# Reading a Nanobody Interface: Binder Swaps Against a Phasin Domain

The target was a phasin domain-containing protein from bacteria, possibly one domain of a longer chain. The binder was a nanobody, a single antibody domain that recognizes its target through three loops, CDR1 to CDR3. Every structure and every change in binding described here was computed with a structure prediction model, not measured in a lab.

Target sequence: MSGIDIDAIAGAMLAASKASLQQSWPKVKEYMSAEARKIALTFAQIETLKQQNKISETEAHVLFEMQKNASRAVLLAVKGMGMIAVEQAINAALGAVSEIVNGALGFALI

Starting design: QVQLVETGGGLVQPGGSLRLSCTASGFTFRFYIMTWYRQAPGKQRELVAVISGSGGTTNYTDSVRGRFTISRDNTKNMVYLQMNSLKPEDTAVYYCNVRGSNSWGQGTQVTVSS

Modelled complex:
Amino acid sequence: MSGIDIDAIAGAMLAASKASLQQSWPKVKEYMSAEARKIALTFAQIETLKQQNKISETEAHVLFEMQKNASRAVLLAVKGMGMIAVEQAINAALGAVSEIVNGALGFALI
Amino acid sequence: QVQLVETGGGLVQPGGSLRLSCTASGFTFRFYIMTWYRQAPGKQRELVAVISGSGGTTNYTDSVRGRFTISRDNTKNMVYLQMNSLKPEDTAVYYCNVRGSNSWGQGTQVTVSS
């Protein structure tokens, strides 16, 4: 069952995004922090539903993609942020936690 | 598989101190909330302390607050319980665990008696 620390997951994602965003970090920091936490909560929700046999792998991918798309839209709304920088930051964040998330779920979500 | 090994228990006089250690393996330790529980004879296992994955947030059951300190070392995959001002009612087998897990180690006995 889930003992995953949502704050630890979000923190790892945030650190990776910071490294990717460099000079852009100060203007996007608080938005990225909030979005990383939302993504981490989505992972925790998916894990709980999977443990209860209430979600399929396909449904898990849909939930994750919905949150990823919402977070992309939020970050793109930050003045001066472009699509390439936002995608790189999201990919860096997900890369930092893919092993632990996929391992906890037992299938490749990210 | 998750493996948890508790050490550091023993016999101690009231007012004394002990430091318990827990070695964890089989999972990515730093991403998990760790807990200490205790179980006295004839009683249910009760939560003693909890620590966040980073170690930055801790909490305790009221009966040990101010006397016990939970900590962790993510480079060694260890969680600790420093137990000060021990009382006879602290006598129990102590277990570390991942929060929400049914995977238990053997525990370590703490006995506080004159």

Residues are numbered sequentially along each chain, not by an antibody scheme.

The starting design leaned on the target mainly through CDR1. Binder F31 packed against A8, I9, A12 and I100, all on target helices, and its backbone hydrogen-bonded with the backbone of D5, in a target loop. Binder Y32 covered target G3, I4 and I100. Binder I33 packed against D5 and paired backbone to backbone with G3. From CDR2, the backbone of binder G53 hydrogen-bonded to D5.

Each variant below was built on the reference, meaning the best design so far. The swap and the old contacts come first, so pause there and guess.

## 1. F to Y at position 31

This CDR1 swap added a hydroxyl group to the aromatic ring of F31, which sat among target A8, I9, A12 and I100 while its backbone bonded with D5.

Predicted binding was essentially unchanged, and the reference stayed as it was. Y31 kept every contact F31 had made. Since the ring was retained, the apolar surface was probably covered equally well.

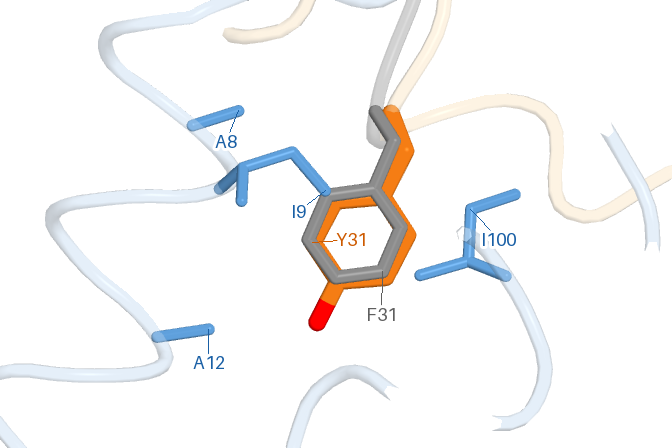
Close-up of F to Y at position 31, with the old side chain in gray, the new one in orange and target residues A8, I9, A12 and I100 in blue. The close-ups each come from a single predicted structure, whose polar contacts are dashed; the text follows the consensus of the predictions, so the two can differ.

## 2. Y to T at position 32, I to S at position 33, S to V at position 52

Two swaps fell in CDR1 and one in CDR2. Y32 had packed against target G3, I4 and I100, and I33 against D5, with a backbone pairing to G3. S52 came only lightly near D5.

This variant fell far behind in the prediction and was dropped. The model did not place it with confidence, so no new contacts can be read. T and S are smaller than the residues they replaced, which may have left target surface uncovered, but the three swaps were not separated.

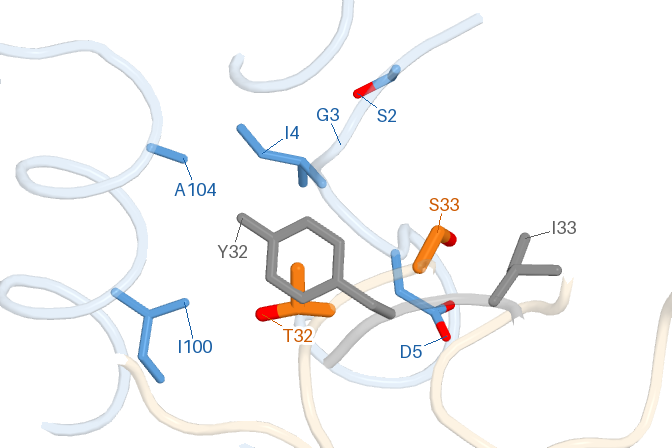
Close-up of Y to T at position 32 and I to S at position 33, with target residues S2, G3, I4, D5, I100 and A104.

## 3. Y to I at position 32, I to L at position 33, G to K at position 53

Here the CDR1 replacements were both apolar. Y32 had covered G3, I4 and I100 on the target; I33 had touched D5 and paired with G3. In CDR2, G53 had used its backbone to hydrogen-bond to D5.

Predicted binding was sharply reduced, so the reference held. Again the model gave no trustworthy placement. Apolar character at 32 and 33 was evidently not sufficient in this combination, and K53 added a long side chain where glycine had none. Which swap mattered most is unknown.

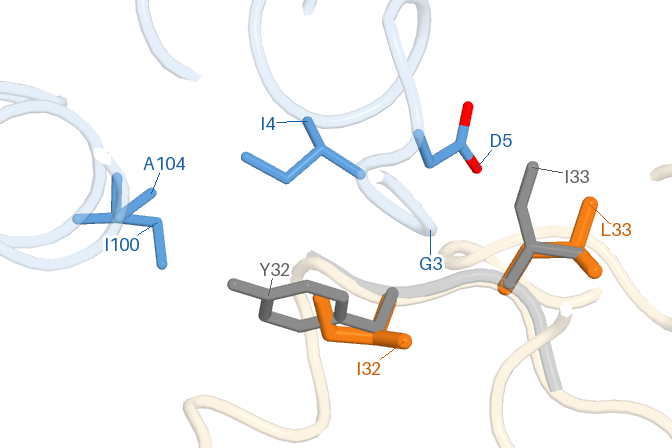
Close-up of Y to I at position 32 and I to L at position 33, laid onto the earlier design's pose, with target residues G3, I4, D5, I100 and A104.

## 4. G to L at position 53

This variant changed only CDR2. G53 had no side chain to offer; its contribution was the backbone hydrogen bond to target D5.

The swap was predicted to impair binding severely, and it was not kept. No reliable pose came back. As this was a single swap, the loss belongs to position 53, and the likely reason is size: leucine's side chain may not fit where glycine sat close to the target.

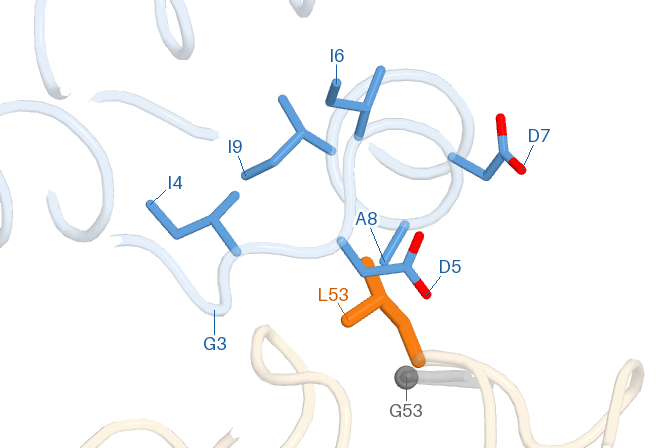
Close-up of G to L at position 53, laid onto the earlier design's pose, with target residues G3, I4, D5, I6, D7, A8 and I9.

## 5. R to L at position 30

R30, in CDR1, was at the edge of the interface, with only slight contact to target A8. The swap replaced a long, charged side chain with a shorter, apolar one.

It came out behind in the prediction, a plain loss rather than a collapse, and R30 was retained. The model was not sure of the new arrangement. R30's slight contact does not explain the result.

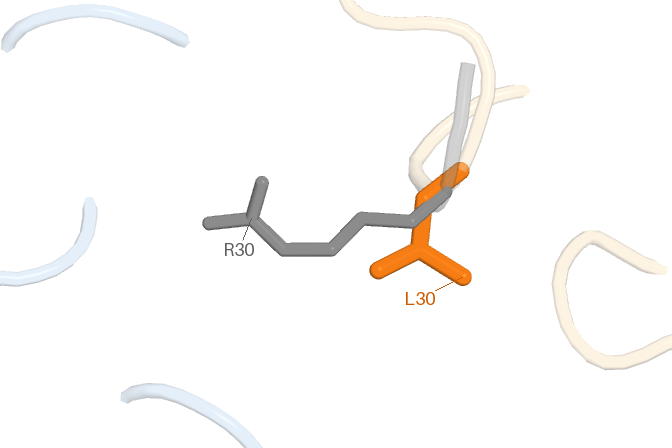
Close-up of R to L at position 30, where no target residue is close enough to be drawn.

## 6. Y to D at position 32, G to A at position 100

The first swap put a negative charge in CDR1, where Y32 had packed against target G3, I4 and I100. The second added a methyl group in CDR3, where G100 had only brushed M1.

Predicted binding dropped steeply, and neither swap was carried forward. The binder could not be placed with confidence. A charged, smaller D32 would suit apolar I4 and I100 poorly, which is a plausible cause, though G100A was never tested apart from it.

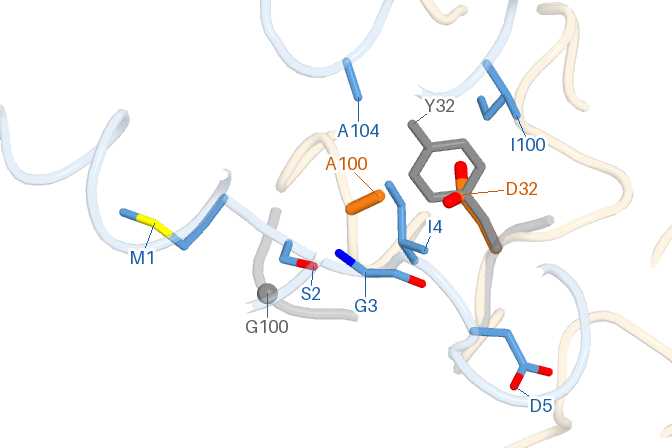
Close-up of Y to D at position 32 and G to A at position 100, laid onto the earlier design's pose, with target residues M1, S2, G3, I4, D5, I100 and A104.

## 7. T to Y at position 28, R to Y at position 30

Both swaps brought aromatic rings to CDR1 positions with little contact. T28 had only grazed target I100, and R30 had only grazed A8.

Predicted binding was improved, and both swaps entered the reference. Y28 now hydrogen-bonded to target E99 and packed against I100, while Y30 packed against A8. Binder Y32 gave up its contact with I100. The larger rings probably covered more of the helix surface, but the pair was tested together, so neither can claim the gain.

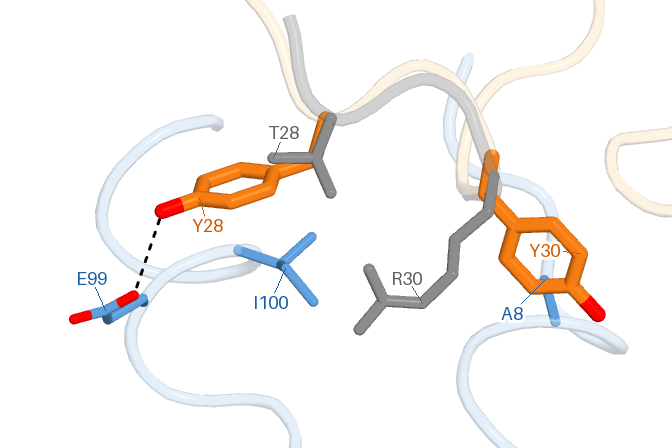
Close-up of T to Y at position 28 and R to Y at position 30, with target residues A8, E99 and I100.

## 8. I to T at position 33, G to P at position 53, S to R at position 54

I33 had packed against target D5 and paired backbone to backbone with G3. G53 had hydrogen-bonded to D5 through its backbone, and its CDR2 neighbor S54 was only marginally in contact with D5.

This variant was far behind in the prediction, leaving the reference in place. No dependable contacts were available. Proline is bulkier and more rigid than glycine, which may have disturbed the close approach at 53, but the three swaps cannot be told apart.

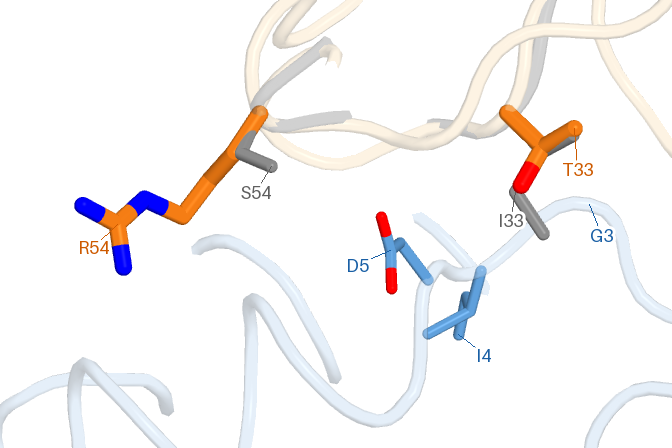
Close-up of I to T at position 33 and S to R at position 54, laid onto the earlier design's pose, with target residues G3, I4 and D5.

## 9. F to Y at position 31, Y to R at position 32, S to T at position 52

F31 still sat among target A8, I9, A12 and I100, with its backbone bonded to D5. Y32 now packed against G3 and I4 only, and S52 was just within reach of D5.

The variant came out ahead in the prediction, and all three swaps were carried forward. Y31 repeated F31's contacts, and T52 remained a light neighbor of D5. The visible change was R32: its side chain hydrogen-bonded to the backbone of target G3, packed against G3 and formed a salt bridge with E47. That pairing of opposite charges may have helped, although the swaps were not isolated.

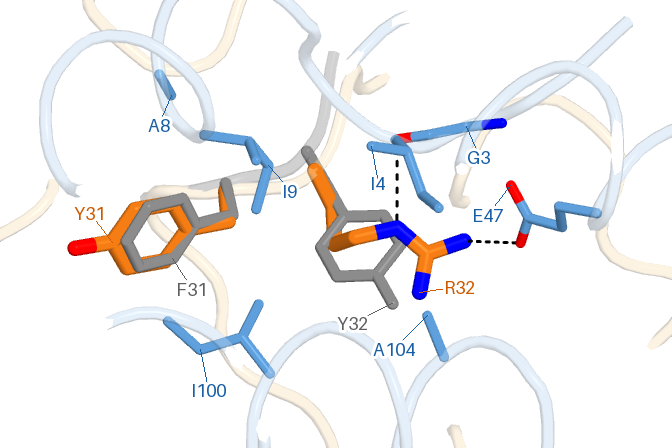
Close-up of F to Y at position 31 and Y to R at position 32, with target residues G3, I4, A8, I9, E47, I100 and A104.

## 10. Y to K at position 28, Y to R at position 30, Y to F at position 31

All three swaps removed tyrosines from CDR1. Y28 had hydrogen-bonded to target E99 and packed against E99 and I100. Y30 had packed against A8. Y31 had covered A8, I9, A12 and I100, with its backbone bonded to D5.

Predicted binding was reduced, so the three tyrosines stayed. K28 gained a salt bridge with E99 and still packed against E99 and I100, and F31 matched Y31's contacts. R30, however, made only slight contact with A8. Losing the aromatic ring there may have contributed, but the combination does not prove it.

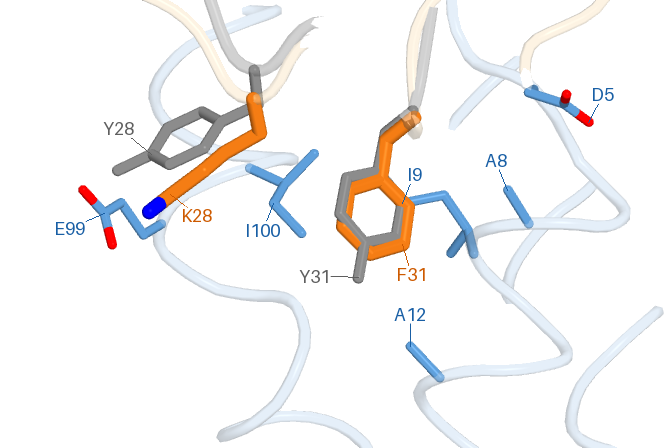
Close-up of Y to F at position 31 and Y to K at position 28, with target residues D5, A8, I9, A12, E99 and I100.

## 11. R to M at position 32

This single swap exchanged a charged side chain for a flexible, apolar one. R32 had hydrogen-bonded to the backbone of target G3, packed against G3 and paired with E47.

The swap was predicted to impair binding, and R32 was kept. M32 packed against target A104 alone. An uncharged side chain cannot form the salt bridge with E47, and the single new contact probably did not make up for what was lost.

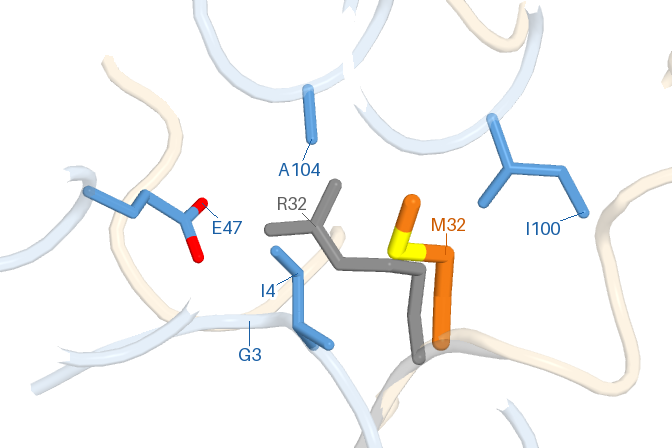
Close-up of R to M at position 32, with target residues G3, I4, E47, I100 and A104.

## 12. R to F at position 32

The same arginine, with the same contacts to target G3 and E47, was now replaced by an aromatic ring.

This time predicted binding improved, and F32 joined the reference. The bond to G3's backbone and the salt bridge with E47 were gone, but F32 packed against G3, I4, I100 and A104. Broad coverage by an apolar ring probably outweighed the lost polar contacts. M32, also apolar, had reached only A104.

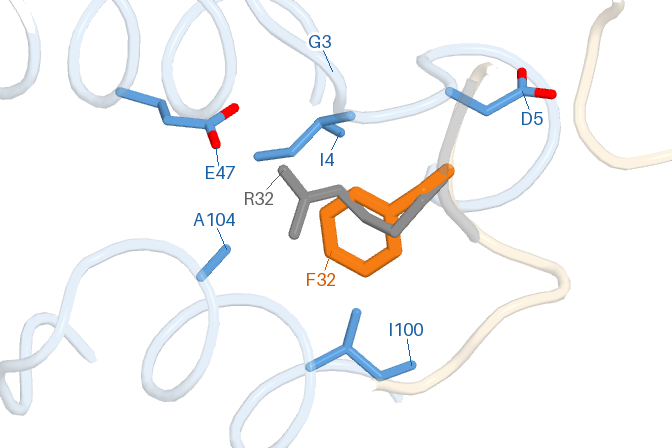
Close-up of R to F at position 32, with target residues G3, I4, D5, E47, I100 and A104.

## 13. Y to E at position 31

Y31 packed against target A8, I9, A12 and I100, and its backbone bonded with that of D5. The swap replaced its ring with a negatively charged side chain.

The prediction put this variant far behind, and Y31 stayed. The model lost confidence in the pose. The likely reason is charge: glutamate is a poor match for a largely apolar patch.

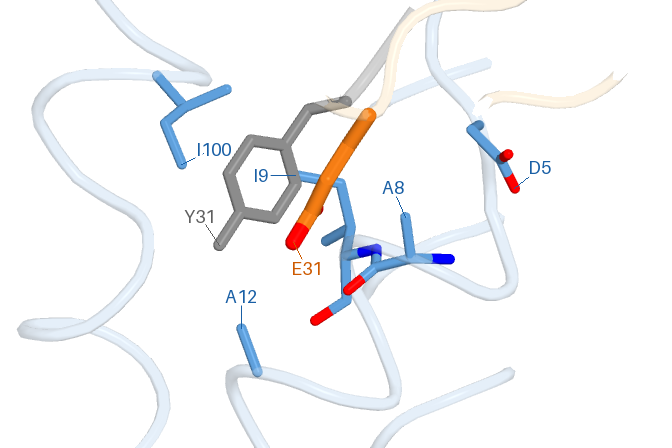
Close-up of Y to E at position 31, laid onto the earlier design's pose, with target residues D5, A8, I9, A12 and I100.

## 14. Y to W at position 30, Y to M at position 31, V to Y at position 98

Y30 had packed against target A8, and Y31 against A8, I9, A12 and I100, with its backbone bonded to D5. V98, in CDR3, had only skimmed G3.

Predicted binding was greatly reduced, and none of the swaps was adopted. No confident contacts could be assigned. M31 lacked the aromatic ring that had covered the helices, one possible cause, but W30 and Y98 also changed the shape of the surface.

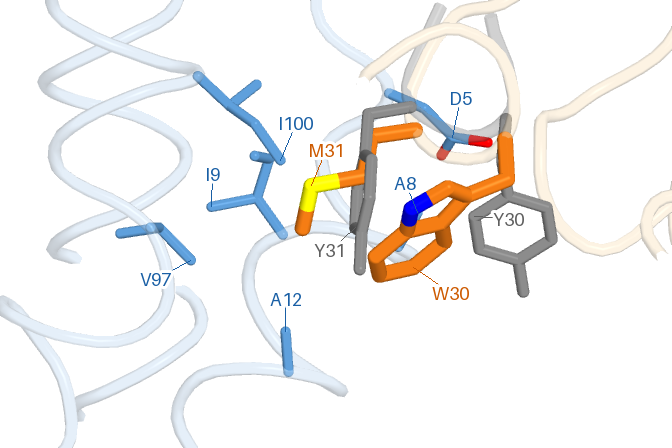
Close-up of Y to M at position 31 and Y to W at position 30, with target residues D5, A8, I9, A12, V97 and I100.

## 15. Y to L at position 28, G to R at position 100

Y28 had hydrogen-bonded to target E99 and packed against E99 and I100. G100, in CDR3, had come lightly near M1 and Q51.

This pair was predicted to impair binding severely, so the reference did not change. The new placement was too uncertain to interpret. R100 put a large, charged side chain where there had been none, which may have caused crowding, but L28 could share the blame.

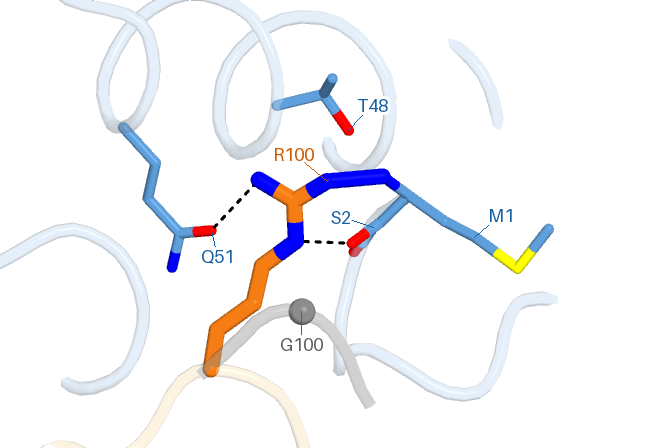
Close-up of G to R at position 100, with target residues M1, S2, T48 and Q51.

## 16. T to E at position 52

T52, in CDR2, made only minor contact with target D5. The swap gave it a negative charge.

A large predicted loss followed, and T52 was retained. The pose was not reliable. Two acids would repel each other, so E52 facing D5 is a reasonable explanation, and with a single swap the loss can be assigned to this position.

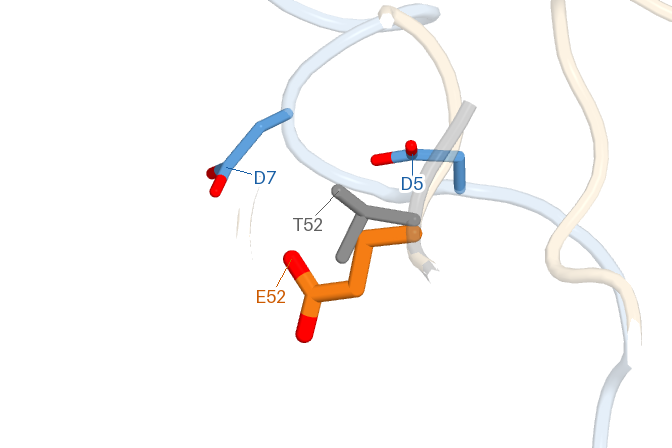
Close-up of T to E at position 52, laid onto the earlier design's pose, with target residues D5 and D7.

## 17. Y to F at position 28

Y28 hydrogen-bonded to target E99 and packed against E99 and I100. Phenylalanine kept the ring but dropped the hydroxyl group.

Predicted binding was about the same, and Y28 remained in the reference. F28 still packed against E99 and I100, without the hydrogen bond. The ring's packing therefore seems to matter more here than that bond.

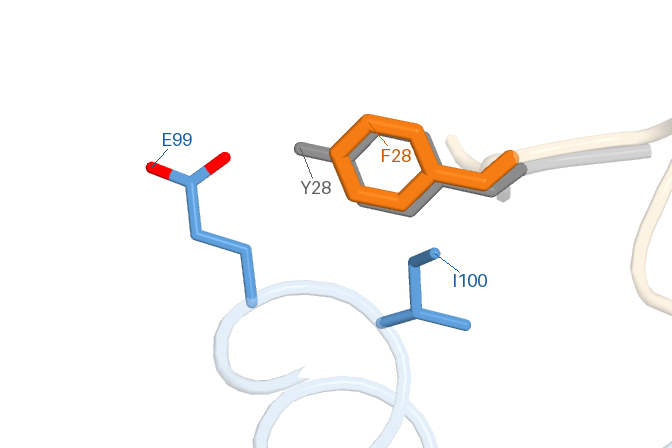
Close-up of Y to F at position 28, with target residues E99 and I100.

## The design that came out ahead

The overall best was the variant that brought in F32. Relative to the start it carried Y28, Y30, Y31, F32 and T52, and its predicted binding was much improved. Confidence in the modelled interface was moderate.

Final design: QVQLVETGGGLVQPGGSLRLSCTASGFYFYYFIMTWYRQAPGKQRELVAVITGSGGTTNYTDSVRGRFTISRDNTKNMVYLQMNSLKPEDTAVYYCNVRGSNSWGQGTQVTVSS

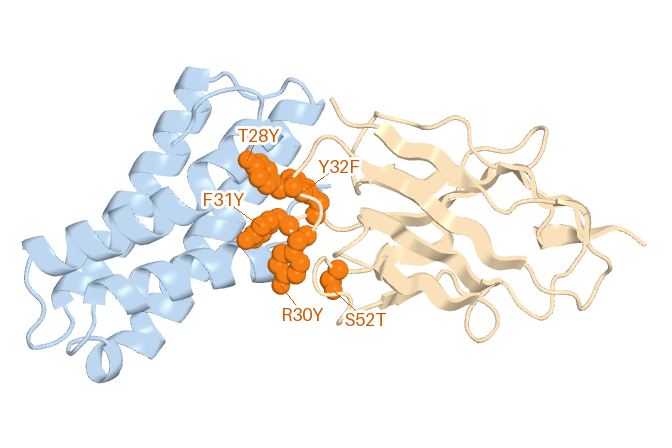
The whole final complex, with the target in pale blue, the binder in pale orange and the side chains that differ from the start as orange spheres.

## What this target wants from a binder

The predictions favor a CDR1 rich in aromatic side chains, set against the target's helices and its first few residues. At position 31, F and Y served equally well over A8, I9, A12 and I100, while E was badly tolerated; M also failed, but only alongside other swaps. At position 32, F did better than R, and R better than M. T, I and D appeared only in combinations that lost heavily, and F was never compared directly with the original Y.

At position 28, an aromatic ring against E99 and I100 is favored, with or without the hydroxyl group. At position 30, Y arrived with a predicted gain, though always in company; L in place of the original R was a loss.

Glycine should stay at 53, where its backbone met D5: L alone was severely unfavorable, and K and P appeared only in failing combinations. I33 is best left alone, since S, L and T all came with large losses, though never singly. Near D5, position 52 should not carry a negative charge; T is acceptable. In CDR3, unchanged R99 packed against M1, hydrogen-bonded through its side chain to the backbone of S2 and paired backbone to backbone with G3, so it is a sensible residue to preserve, though it was never tested. Changes at G100 came only with heavy losses in combination, which argues for caution there rather than a firm rule.